# Antibody variants against a Sphingomonas MPN domain-containing protein

An arginine on a target loop, paired with an aspartate from each antibody chain, marked the site on this MPN domain-containing protein from Sphingomonas. The binder was an antibody Fv, numbered here sequentially along each chain. All structures and binding outcomes were computer predictions, not measurements.

Target sequence: MRMSFLAPILQPVHAYDLVLPLLTGSVKHERGEAAAFVYCDGAGRLRGMRQVRSSLRDAVDLSLRQIVKDAIDCDAELVVMAHNHPSGESWPSRADRDATRRIATALHAIGIRLHDHLIVAGRQQWSFRAEGLL

Starting design and first reference: VH: QITLKESGPTLVKPTQTLTLTCTFSGFSLNLGGLDVSWIRQPPGKALEWLASINYDDKKDNNPSLKSRLTVTKDTSKNQVVLTMTNMDPVDTATYYCARGVNYGDGGLLIDVWGQGTLVTVSS VL: DIQMTQSPSSLSTSVGDRVTITCRASQGIDDKLAWYQQKPGKAPKLLIYAASHTDSGVASRFSGSGSGTDFTFTISSLQPEDVATYFCQQFYSASATFGQGTKLEIK

Modelled complex:
């Protein structure tokens, strides 16, 4: 049927809220740039996580195949990602936006949703989804 | 679907070593953020966490039992094995394997449980 | 270890009644508390995590609140299928600890 049955299986904020502290905590204390990915089922329940200690651009350039493989191996339906800015600026760079688009495109091509990308800068966080960029 | 299933003996004599295997599916210990945990529940009593193991072979044991507990994994088979030495009748309990979500500094949220297996220790 | 103390240890009440169970931690644990339902002969099932967040597929009559040391679990209108033991778990430290449980029965 239409709208109600095609509404996202995505539950919700509550499963997402559980995943967020794990995800952001994995990168926020890193001295250099790091990126992390959590792989979730359709209800947002965690199936796995990967951290890469590199800039987001380098993580995508070197590890996109692995990120896609992880998502398939976990039978993930959505992915949430984060990376930190040790400089303290919470805004995405152009490289961050380009990297995010590449990841989202690759996952979308195989039916997996990039649900959000969070930037962690000290005690501040910035969300691609909240800012309409996902 | 995330599932975990416990297997092993249901009757053990005092002083013997218990070996239980957890076989799981729907998630992987090749990735971080998740642990497989062993938890027991004596009849009519509170749950007691025993041990956990993660993808990087980080192991945590309940301090009150740590000399008796060994946990190992075989990631290729999606299995985790608990060994508990010197069993005693007070160790009679239902033993669960379960998935734990590991929070950095923090705790282990048990979010999916196996069906459990009753292990009776009697002379 | 962080000790979890539940109250009451058992509770008998009627279908449709509001049920309240409390859990107290021996130290501050922020919102790092979960509530489980365990029906007779069954494995525990997660209902509430992070004190107030309902797990996927859990009925809306179940809710939780609290932070720090004092936490409350509520069933807004008791149903016959809610007969179970309910217990809390702290997930603040790596060594998970559980409340002793509250056995819920229907009069």

## 1. Heavy D111F

The heavy D111F variant's affinity was estimated to be lower than the reference's. Heavy Asp111, in CDR-H3, had formed a salt bridge and a backbone hydrogen bond with target Arg45. The variant could not be placed reliably, but losing the charge pair was a likely cause.

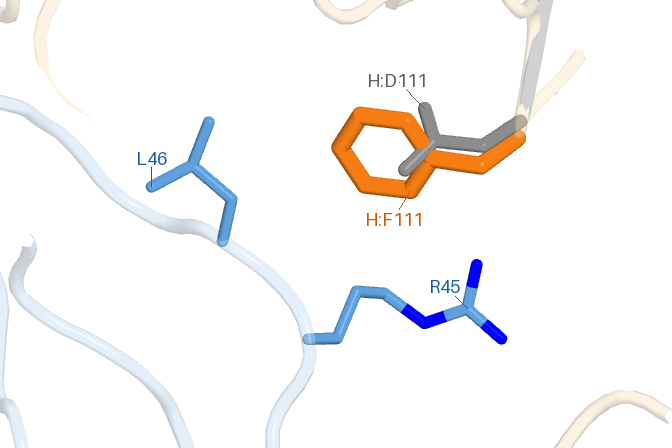
Heavy D111F overlaid on the reference pose, with the old side chain gray, the new one orange, and target Arg45 and Leu46 blue. Only one of the repeated predictions is pictured each time, with dashes for its possible hydrogen bonds; a bond that most other predictions lack is treated as absent in the text.

## 2. Heavy L31D

Heavy L31D was expected to weaken binding. In CDR-H1, Leu31 had rested against target Tyr39, Gly48, Met49, Asp70 and Cys74. No dependable pose emerged, though aspartate would plausibly resist burial and repel target Asp70.

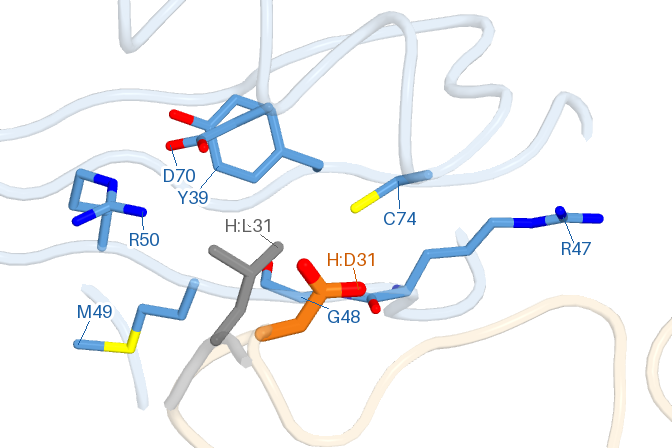
Heavy L31D overlaid on the reference pose, near target Tyr39, Met49, Asp70 and Cys74.

## 3. Heavy L31A

Carrying heavy L31A, the binder was predicted to bind less well than the reference. Alanine's contacts were uncertain, but its methyl group probably could not span the target patch that leucine had covered. Unwanted charge was thus unlikely to be this position's only sensitivity.

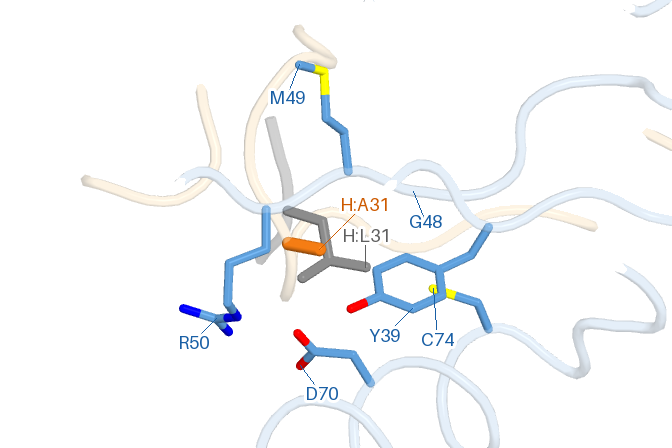
Heavy L31A beside target Tyr39, Gly48, Met49 and Asp70.

## 4. Heavy R99K/N102T

Heavy R99K/N102T modified CDR-H3, and predicted affinity fell. Heavy Arg99 had hydrogen-bonded to the backbone of target Leu46, despite the like charge of target Arg45 nearby, while heavy Asn102 had only grazed target Leu22. Lysine may have reproduced that bond poorly, but with two swaps and no trustworthy pose, neither could be singled out.

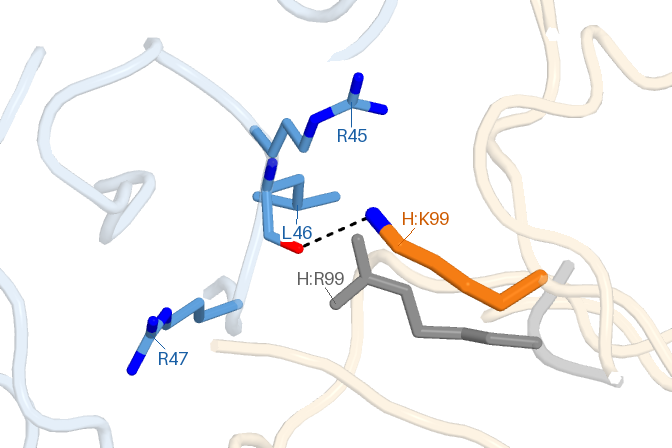
Heavy R99K beside target Arg45, Leu46 and Arg47.

## 5. Heavy L31N

Heavy L31N was expected to weaken the complex. Asparagine approaches leucine in size but is polar, so the target patch around Tyr39 and Met49 seemed to prefer nonpolar bulk. The variant's own contacts remained unresolved.

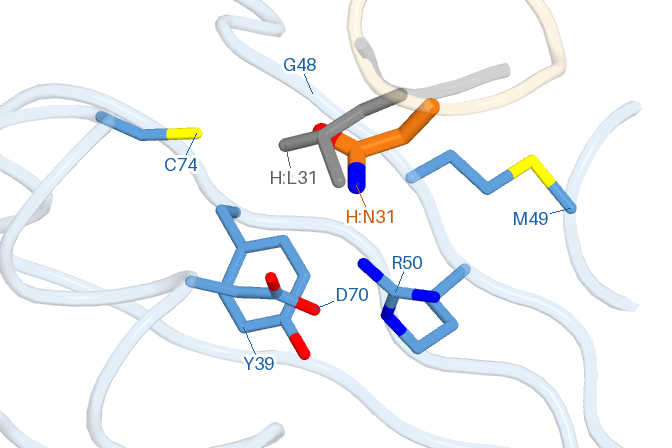
Heavy L31N near target Tyr39, Met49, Asp70 and Cys74.

## 6. Heavy R99F

The estimated affinity of heavy R99F was below that of the reference, still the starting design. Phenylalanine removed the positive charge near target Arg45, but its ring could not donate a hydrogen bond to target Leu46. That bond may have outweighed the repulsion, although no reliable pose confirmed this.

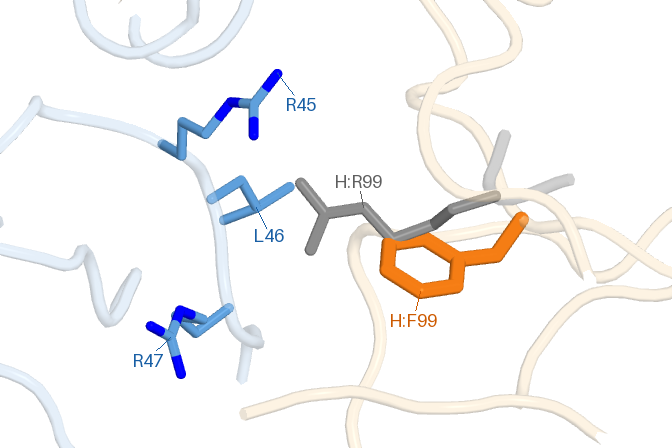
Heavy R99F with target Arg45, Leu46 and Arg47.

## 7. Heavy D35I/N102D

With heavy D35I/N102D, the binder improved in predicted binding. Heavy position 35 made no lasting target contact as either residue, and heavy position 102 still only brushed target Leu22. Elsewhere, heavy Tyr103 gained packing against target Val19. The benefit was perhaps indirect, through loop shape, and could not be assigned to either swap. Both were carried forward in the new reference.

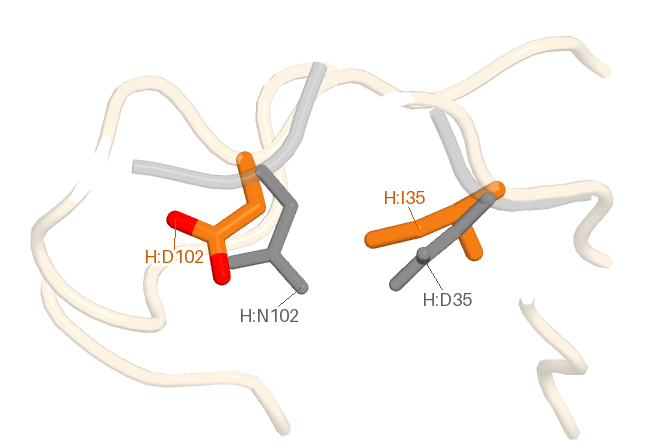
Heavy D35I/N102D, with no target residue close enough to draw.

## 8. Heavy L31V/V101L

The binder next received heavy L31V/V101L, and its computed affinity fell sharply. Heavy Leu31 had lain against target Tyr39, Gly48, Met49, Arg50 and Asp70, and heavy Val101 against target Leu46. The shorter valine may have lost reach, or the longer leucine may have crowded its neighbors. The round gave no dependable pose and did not separate these effects.

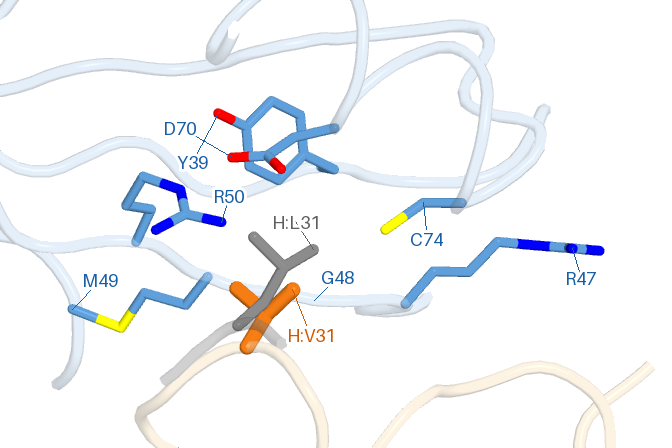
Heavy L31V near target Tyr39, Gly48, Met49, Arg50 and Asp70.

## 9. Heavy F27W

Heavy F27W was expected to weaken binding greatly. Heavy Phe27 had made only glancing contact with target Arg47, and the variant's placement was uncertain, so contacts did not explain the loss. The larger ring might have distorted CDR-H1.

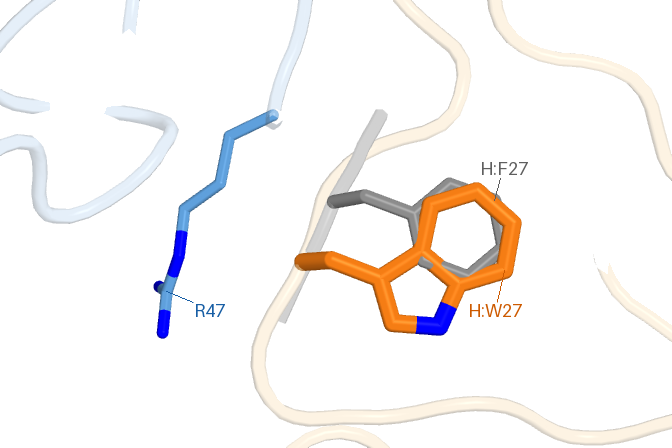
Heavy F27W overlaid on the reference pose, beside target Arg47.

## 10. Heavy G32S

Heavy G32S was predicted to loosen the complex. Serine kept glycine's backbone-to-backbone hydrogen bond with target Met49 and added another bond to that backbone, but heavy Tyr103 lost its packing on target Val19. The extra bond may not have repaid the cost of restricting a flexible loop position.

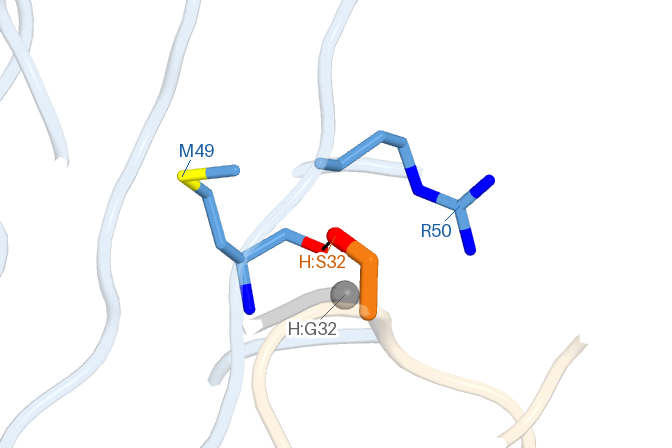
Heavy G32S beside target Met49 and Arg50.

## 11. Heavy L108S

The heavy L108S variant's affinity was estimated to be far higher than the reference's. Neither residue at this CDR-H3 position touched the target consistently, but the pose shifted. Heavy Val101 gained packing against target Leu18 and Leu22, and heavy Tyr103 traded packing on target Leu18 for a hydrogen bond to its backbone. Heavy Leu34 lost contact with target Arg47 and Gly48. The small, polar serine may have let the loop settle against the target's helical leucines. This variant became the reference.

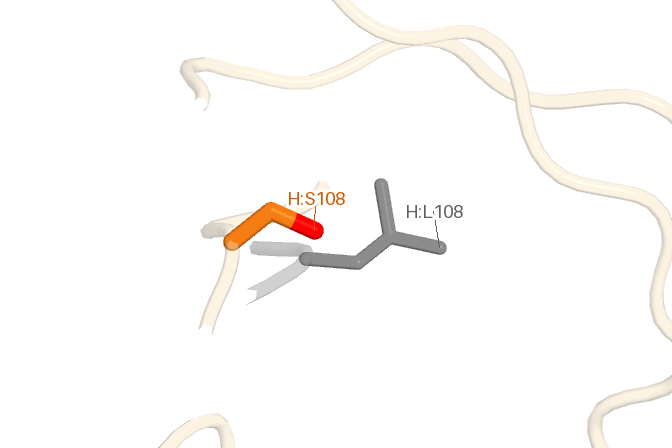
Heavy L108S, with no target residue near enough to show.

## 12. Heavy G107A

Heavy G107A was expected to reduce binding substantially. Neither glycine nor alanine held a target contact, yet heavy Val101 lost target Leu18 and Leu22, and heavy Tyr103 lost target Pro21. Heavy Leu34 regained target Arg47. The added methyl group possibly disfavored the CDR-H3 shape that reached the helix.

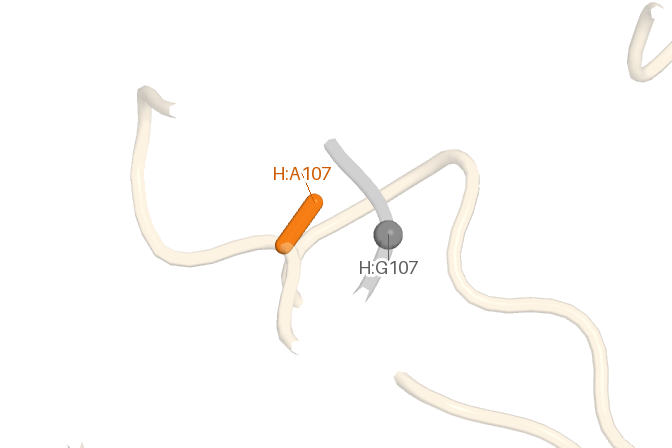
Heavy G107A, with no target residue within drawing range.

## 13. Light Y49E/Y92F

Carrying light Y49E/Y92F, the binder was severely impaired in modelled binding. Light Tyr49, a framework residue, had packed against target Phe5 and Leu18 and hydrogen-bonded to the latter's backbone, whereas glutamate merely skimmed target Ala15 and Leu18. Light Tyr92 had offered target Arg2 packing and a backbone hydrogen bond, and phenylalanine kept neither. The heavy-chain contact changes of round 12 also recurred. Glutamate probably suited this nonpolar surface poorly, but either swap could have contributed.

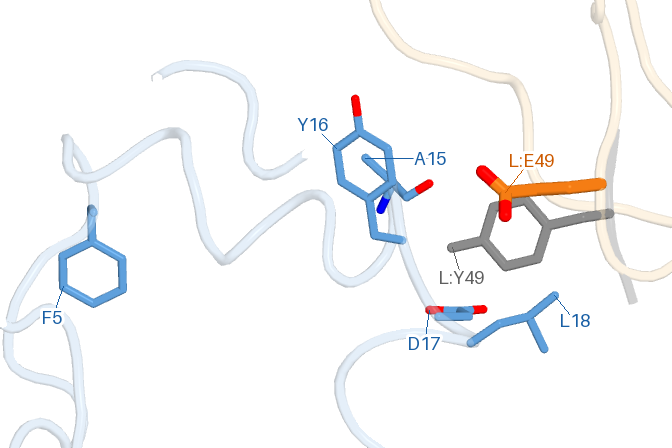
Light Y49E near target Phe5, Ala15 and Leu18.

## 14. Heavy G33A/light S56G

Heavy G33A/light S56G altered both chains, and predicted affinity dropped steeply. Heavy Ala33 kept glycine's faint contacts with target Leu22 and Leu46, but not Met49. Light Gly56 lacked serine's hydrogen bond to the backbone of target Ala43. The pose moved: heavy Val101 left target Leu18 and Leu22, heavy Leu34 exchanged target Leu46 for Arg47 and Gly48, and heavy Ile2 met target Arg47. A stiffer CDR-H1, the missing bond, or both might have been responsible.

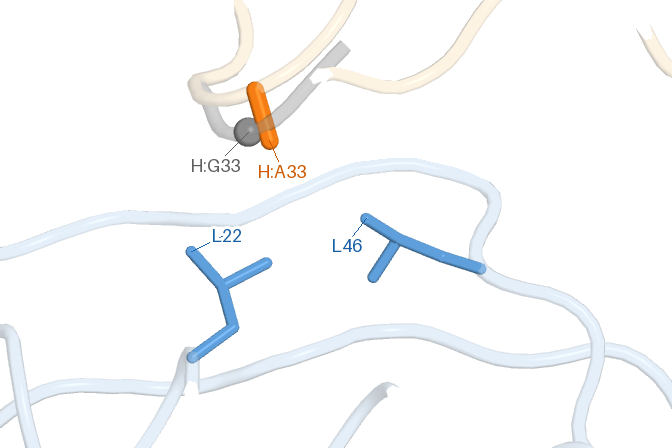
Heavy G33A beside target Leu22 and Leu46.

## The best design and what the target favored

The round 11 variant, carrying heavy D35I/N102D/L108S, ranked highest, with predicted binding far better than the start's.

Final sequence: VH: QITLKESGPTLVKPTQTLTLTCTFSGFSLNLGGLIVSWIRQPPGKALEWLASINYDDKKDNNPSLKSRLTVTKDTSKNQVVLTMTNMDPVDTATYYCARGVDYGDGGSLIDVWGQGTLVTVSS VL: DIQMTQSPSSLSTSVGDRVTITCRASQGIDDKLAWYQQKPGKAPKLLIYAASHTDSGVASRFSGSGSGTDFTFTISSLQPEDVATYFCQQFYSASATFGQGTKLEIK

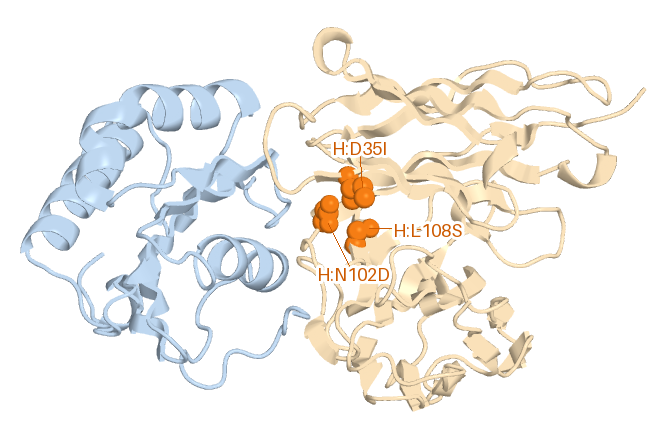
The whole final complex, with the target pale blue, the binder pale orange and the side chains of heavy D35I/N102D/L108S as orange spheres.

The predictions favored leucine at heavy 31 against target Tyr39, Gly48 and Asp70, arginine at heavy 99 bonding to the backbone of target Leu46, and aspartate at heavy 111, which joined light Asp55 in pairing with target Arg45. The nonpolar surface around target Phe5, Leu18, Pro21 and Leu22 was covered by aliphatic and aromatic side chains, notably heavy Val101, heavy Tyr103 and light Tyr49.

Behind these contacts, the predictions preferred serine at heavy 108, glycine at heavy 32 and 107, and heavy Ile35 with Asp102, tested only as a pair. They disfavored small or polar residues at heavy 31, phenylalanine at heavy 99 or 111, and tryptophan at heavy 27. Paired swaps suggested, less firmly, keeping heavy Gly33 and light Tyr49, Ser56 and Tyr92.